Design review of a minibinder against a Neisseriaceae DUF6985 protein

The starting design is a 68-residue minibinder that lays its first strand along a strand of the target and rests its second helix beside a target helix. The target is a DUF6985 domain-containing protein from Neisseriaceae, and the sequence used may be just one domain of it. All structures and changes in binding described here are computed, and none has been confirmed by experiment.

Target: MLKHTIDFPLIGQLTMQGQRKIWEGRWGIPELGQDDFNVIIYGELNGPTAAQQNVLQNFYQNRNEMSGRICDELAAYLNSGEWDMPDLPEITAANIWQFLNPETIMLDNPNDKRSYYGNGTDMLLSIGWLIGGLEDCGIQIYLKNGTEFDGIGSE

Starting design: MYKPYRVRVYINTEGKLRIIEEFRDEDDEDEEKLKVIEVDVNGDDELLEELAEKYDKHIRYLIRRYRR

Backbone model:
């Protein structure tokens, strides 16, 4: 099975195994954590689409503002008392990245049958972290087209 | 289909709770199948509690946070 590699704007090297149309890489976003994210882009055979590139560029350009909103939503969720973590201190923007470890940024493809919005245009960008001290527990932020907060969840 | 490969639970800004079950077909590893359950957080409390018990207790927080 051949490995396909491209140099993609902002993110750098993306790879696809075989013909799966799934482009993977590593992306450091210091505003969102102390480590690199795994990046998964559901693109085309020759790479992510121009529309997907635009979404990722818009997300990155707005990362400081998005980081603020994202931290507020994550902190509210983690502080909710629903997480069986009696030793977890109150989470704030000042300490949050000591407890959340970057895991995956995923961007869907509006032309794919797996498209979240299903309208041929809009894309879901999900940003996920692992919660320190909890095995197999993740928390995710969802952004419509990379710039509009569209939800928060867990895995 | 037996058990989902991955379960994601989230709420959008319109107060729609979504539970997304992802299945992988053993005969076609390239095909991913989805089952989506979508309910209004202002809807049936008994159903919402059943979903929290079945999928993820954190649904109770999402309901409380986003119920308007």

In the binder's first strand, V9 and I11 make backbone hydrogen bonds with target S154 and I152, while Y10 lies against target Y116 and Y142. On the binder's second helix, H58, Y61 and L62 gather around target Y77, and K57, R64 and R65 form salt bridges with target D84, E82 and E73. An acidic stretch of the binder, D30 to E32, pairs with target R20, K113 and R114. Each round mutates the best design so far, called the reference, and is compared with it.

1. H58K, in the binder's second helix, is predicted to strengthen binding. The lysine keeps the histidine's contacts with target Y77, E82 and W83 but gives up its hydrogen bond to the E82 backbone. Binder D56 also loses a hydrogen bond to target S154. A long, flexible, positive side chain plausibly suits this aromatic and acidic patch, although no new salt bridge appears. H58K enters the reference.

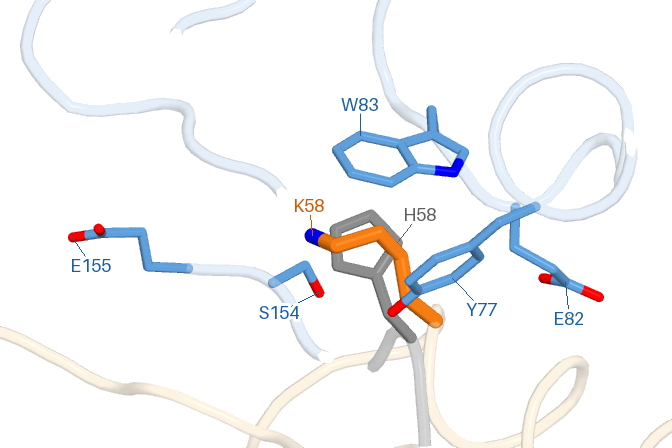
H58K beside target Y77, E82 and W83, with the old side chain in gray, the new one in orange and target residues in blue. In every panel, a dashed line is a polar contact in that particular model; the discussion ignores those that don't recur across predictions.

2. R8L, in the first strand, leaves predicted affinity about the same. The arginine lies against target E155, and the leucine touches target S154 instead. Binder T13 picks up a backbone hydrogen bond with target D150, while binder Y10 comes away from target Y116. These changes may roughly cancel, and the reference keeps R8.

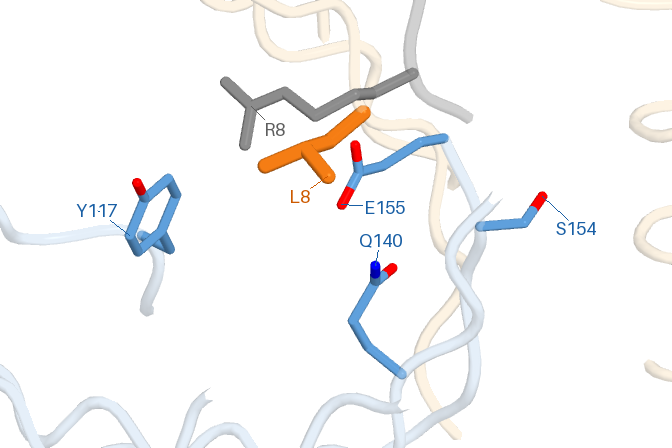
R8L with target Y117, Q140, S154 and E155.

3. With R60M, in the second helix, the modelled interaction gets weaker. The arginine only grazes target E82, and the variant cannot be placed reliably on the target, so its contacts offer no explanation. Losing a positive charge near an acidic residue may contribute, but that is a guess. The mutation is dropped.

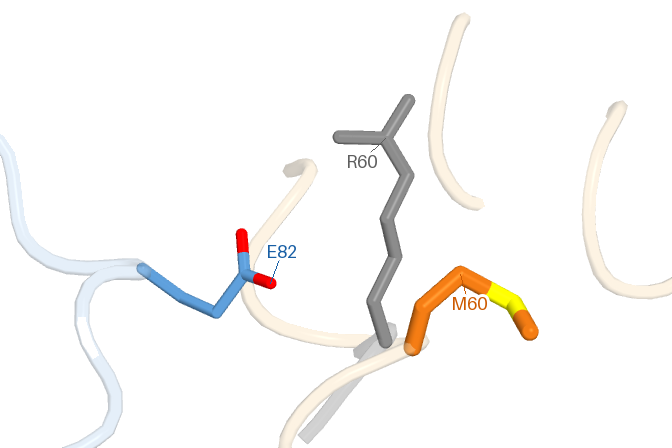
R60M near target E82, with the variant laid onto the earlier design's pose.

4. V9Q, in the first strand, makes no clear difference in silico. The glutamine keeps the backbone pairing with target S154 and adds hydrogen bonds to that residue, and binder R8 gains a salt bridge with target E155. Further along, binder I11 loses its backbone bond with target I152. Gains at one end of the strand may be offset at the other, and V9 stays.

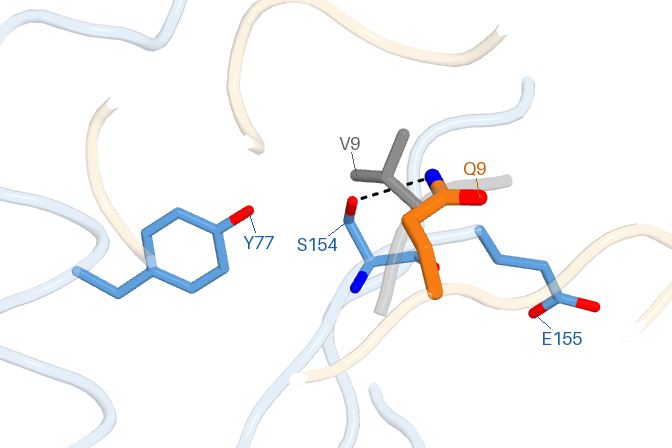
V9Q with target Y77, S154 and E155.

5. Y10K and N12Y, made together in the first strand, lower the predicted affinity. In the reference, Y10 rests against target Y116 and Y142, whereas N12 just brushes target Y116, D150 and G151. The variant has no dependable modelled position. Replacing a ring that meets other rings with a charged chain could be costly, as could added bulk at position 12, but the effects cannot be separated. Neither mutation is kept.

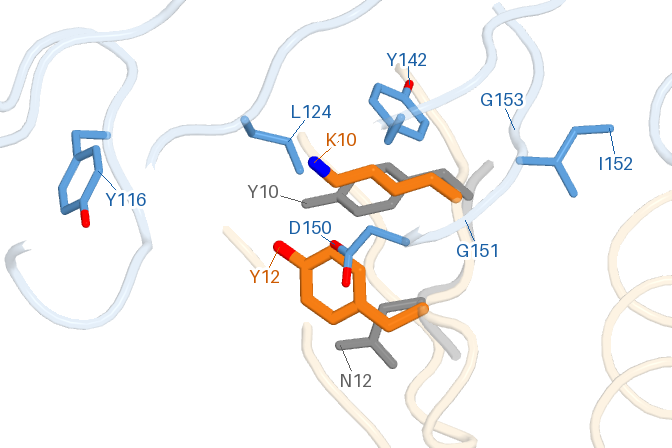
Y10K and N12Y with target Y116, Y142, D150 and G151.

6. I11V, also in the first strand, outperforms the reference in silico. Both residues make the same backbone hydrogen bond with target I152, and the only new feature is that binder R65 comes near the like-charged target R69. The contacts therefore do not explain the gain. Valine keeps the branched shape that favors strands, and its smaller size may ease the fit. I11V is carried forward.

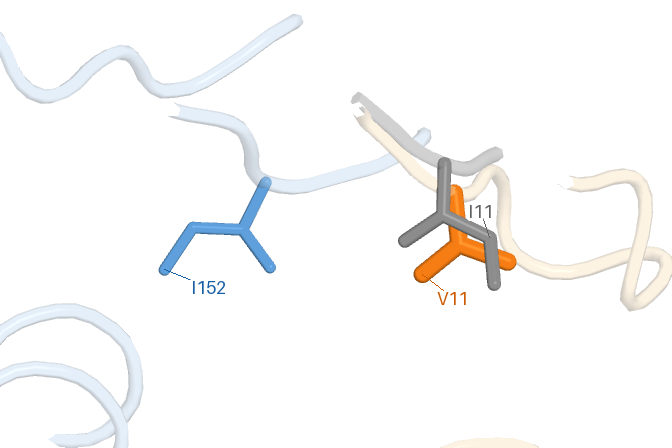
I11V beside target I152.

7. L62F, in the second helix, is predicted to weaken binding greatly. The leucine sits against target Y77, and the phenylalanine extends that contact to target I152 and G153. Meanwhile binder K58 leaves target E82 for S154, and binder Y61 takes up contact with E82. The ring touches more of the target, but it probably crowds the space between the target's helix and strand. L62 remains.

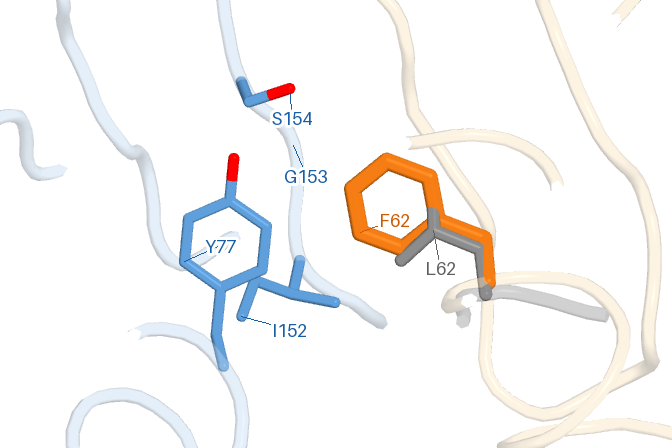
L62F among target Y77, I152, G153 and S154.

8. K58V makes the modelled interaction much weaker. The lysine spans target Y77, E82 and W83, but the valine reaches only Y77 and S154, and binder L62 loses its contact with Y77 as well. Histidine and lysine both reach E82 and W83, which suggests that this position needs length. Valine is also a poor helix former. The reference keeps K58.

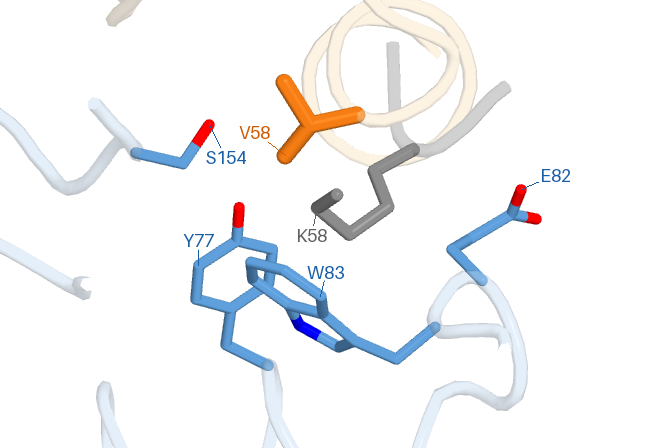
K58V with target Y77, E82, W83 and S154.

9. Predicted affinity is higher with D30V, in the loop before the binder's third strand. By this stage the aspartate has only a glancing contact with target R114, and the valine has an equally light one with target R20. The clearer change lies elsewhere, as binder Y10 and V36 both settle against target Y117. Removing a charge from this very acidic loop may let the binder sit differently, though the local contacts say little. D30V joins the reference.

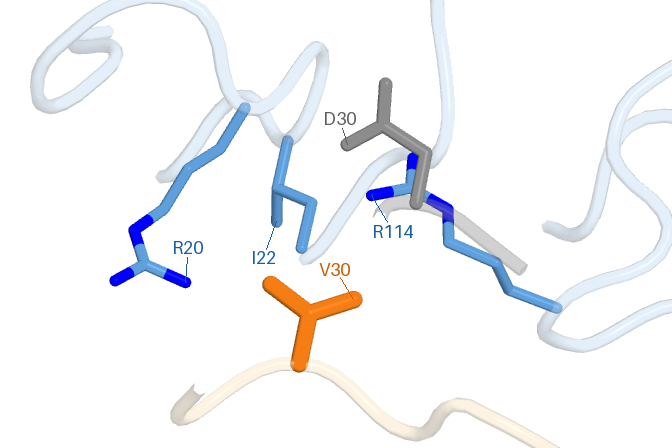
D30V near target R20, I22 and R114, with the old binder laid onto the new pose.

10. R8Q underperforms the reference by a wide margin in silico. The arginine's contact with target E155 disappears, and the glutamine only skims target Y142 and S154. Binder Y10 and I20 both leave target Y117, with Y10 moving to Y116. Lost charge is unlikely to be the whole reason, since leucine is tolerated here in round 2, on an earlier reference. A long or hydrophobic side chain may fill this spot better than a polar amide. R8Q is discarded.

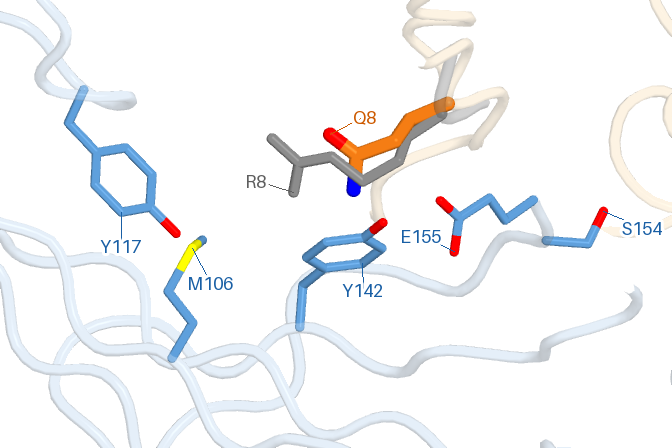
R8Q with target Y117, Y142, S154 and E155.

11. The combination of R8Q, T13S and K57L gives a far lower predicted affinity. In the reference, R8 meets target E155, the loop residue T13 touches target F149 and pairs with the D150 backbone, and K57 is at the fringe of target E82. The variant's placement is too uncertain to give new contacts. R8Q alone causes a large drop and could account for this one, so little is learned about the other two mutations. None is retained.

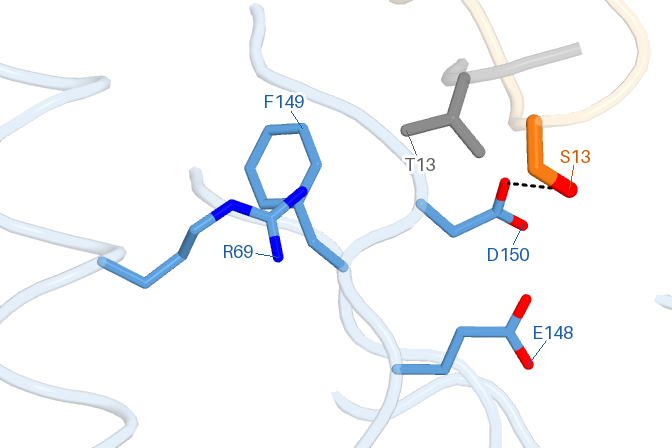
T13S with target R69, E148, F149 and D150.

12. With R60D, the modelled interaction weakens sharply. Where the arginine makes only light contact with target E82, the aspartate forms a hydrogen bond through its backbone but also brings a negative charge close to that glutamate. Binder Y10 and I20 lose target Y117 too. Charge repulsion is a likely reason, and new backbone bonds along the helix do not make up for the losses. The reference is unchanged.

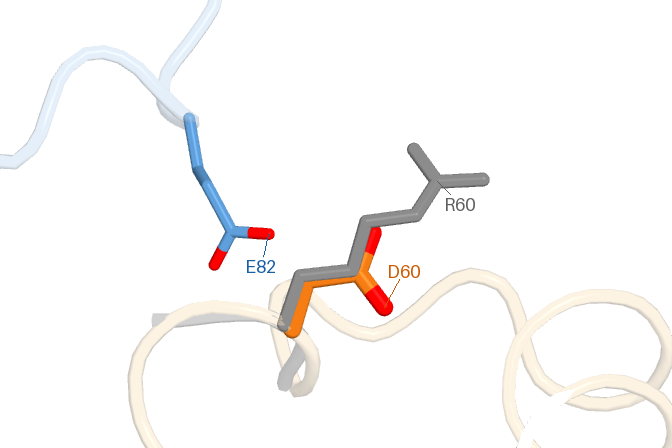
R60D beside target E82.

13. V9S is predicted to leave binding essentially unchanged. The serine holds the same backbone bond with target S154 as the valine. Binder R8 gains a hydrogen bond to target S126, and binder I20 shifts from target Y117 to Y116. Together with V9Q, this suggests that position 9 works mainly through its backbone and accepts varied side chains. V9S is not adopted.

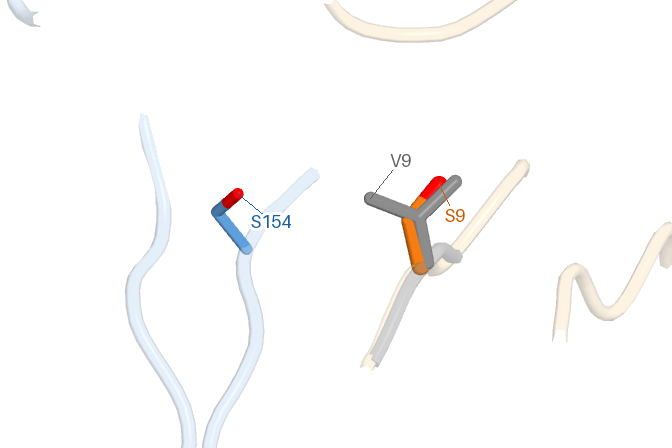
V9S beside target S154.

14. V7K, I20F and Y61R together are predicted to weaken binding severely. In the first strand, the lysine loses the valine's faint contact with target S154 and E155. In the second strand, the phenylalanine meets target Y116 in place of Y117. In the helix, the arginine abandons the tyrosine's seat on target A76, Y77 and S80 for W83 and a salt bridge with D84. Binder V9 also loses its backbone pairing with target S154. Both the strand and helix contacts appear disturbed, but no single mutation can be blamed, and all three are dropped.

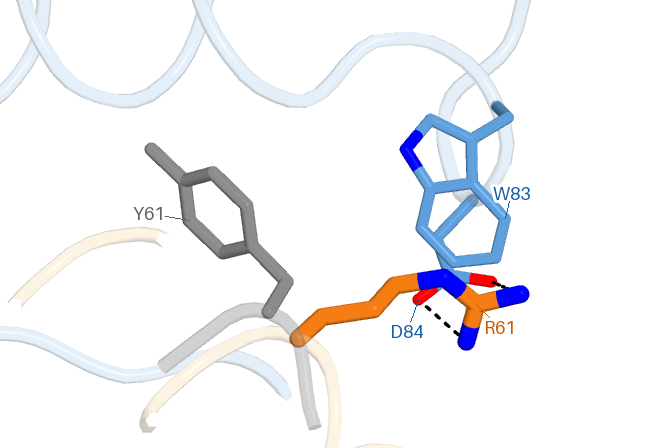
Y61R near target W83 and D84, with the old binder laid onto the new pose.

15. Predicted affinity is much lower with L62Y. The leucine lies against target Y77 and I152, whereas the tyrosine leaves Y77, touches I152 and G153, and hydrogen bonds to S154. As with L62F, binder K58 moves from target E82 to S154. The shared pattern suggests that an aromatic ring is too large here, even when it adds hydrogen bonds. The leucine stays.

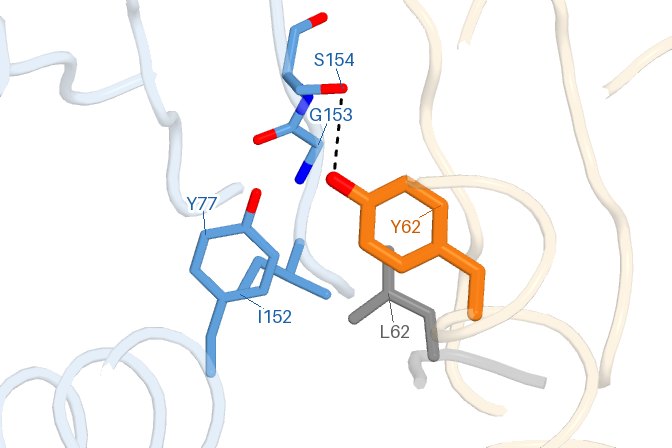
L62Y among target Y77, I152, G153 and S154.

16. With K33I in the third strand and R60G in the second helix, the modelled interaction gets stronger. K33 has no lasting contact with the target, but the isoleucine lies along the target loop of R114, S115, Y116 and Y117. The glycine gives up the arginine's marginal contact with target E82. Elsewhere, binder R8 hydrogen bonds to target Y142, and binder R24 and D25 form salt bridges with target E155 and R20. The new hydrophobic contact is an appealing explanation, but neither mutation is tested alone. Both are carried forward.

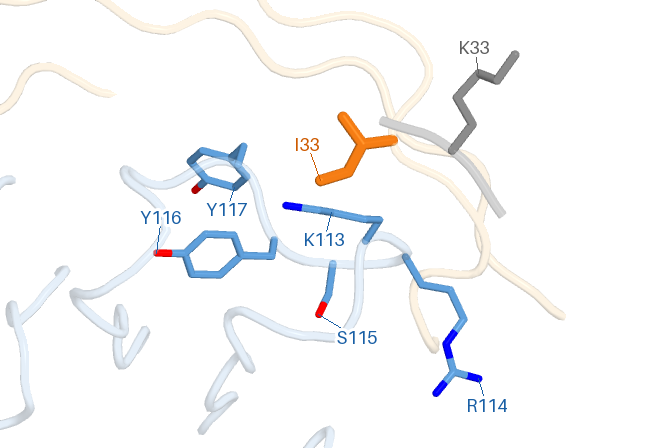
K33I along target K113, R114, S115, Y116 and Y117.

17. V9H, T13S and R18V as a set outperform the reference in silico. The histidine keeps the backbone pairing with target S154 and adds side-chain contact and a hydrogen bond there. The serine loses the threonine's contact with target F149 but hydrogen bonds more extensively with D150. In the second strand, the valine only brushes target Y117, as the arginine does. Binder V11 loses its backbone bond with target I152. Firmer polar contacts at both ends of the first strand may explain the gain, though the credit cannot be divided. All three are kept.

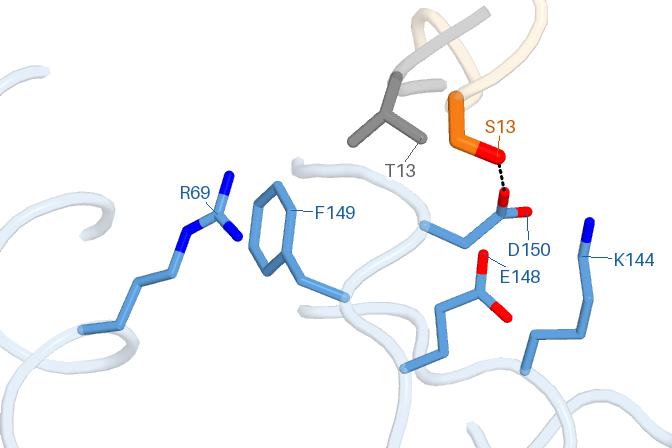
T13S with target K144, E148, F149 and D150.

The design from round 17 is the best overall. It carries V9H, I11V, T13S, R18V, D30V, K33I, H58K and R60G. Its predicted affinity is far higher than that of the starting design, and its interface is modelled with confidence.

Final design: MYKPYRVRHYVNSEGKLVIIEEFRDEDDEVEEILKVIEVDVNGDDELLEELAEKYDKKIGYLIRRYRR

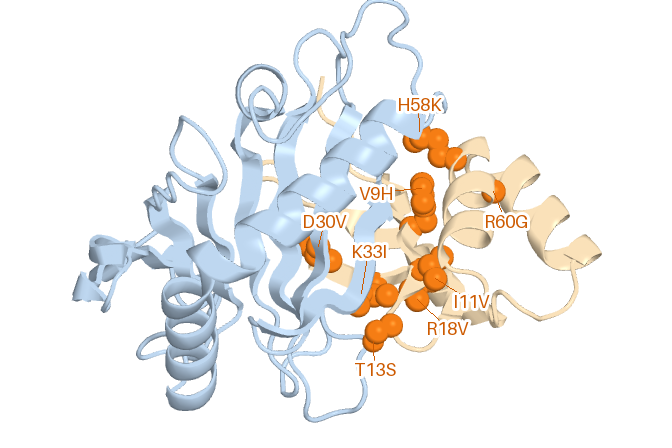
The whole final complex, with the target in pale blue, the binder in pale orange and the side chains that differ from the start as orange spheres.

The predictions favor a binder strand that pairs with the target between D150 and S154. Binder position 9 supplies a backbone bond and tolerates several side chains. The best design has valine at 11 and a serine at 13 that hydrogen bonds to target D150. It also keeps R8 and Y10 against target Y142, with R8 reaching E155 and Y10 reaching Y117. Glutamine at position 8 is strongly disfavored.

Around target Y77, the models favor a long, positive side chain at binder position 58 and a leucine at 62. The tyrosine at 61 is retained, though never varied alone, and binder R64 and R65 pair with target E82 and E73. The choices to avoid on this helix are a short, branched residue at 58, an aromatic ring at 62, and aspartate or methionine at 60, where glycine is accepted alongside K33I.

Along target R114 to Y117, the best prediction places hydrophobic side chains at binder positions 20, 30, 33 and 36, with nearby acidic residues pairing with target R20. Across the interface, the predictions favor side chains that fit while preserving these contacts, and added hydrogen bonds or contact area alone do not reliably raise predicted affinity.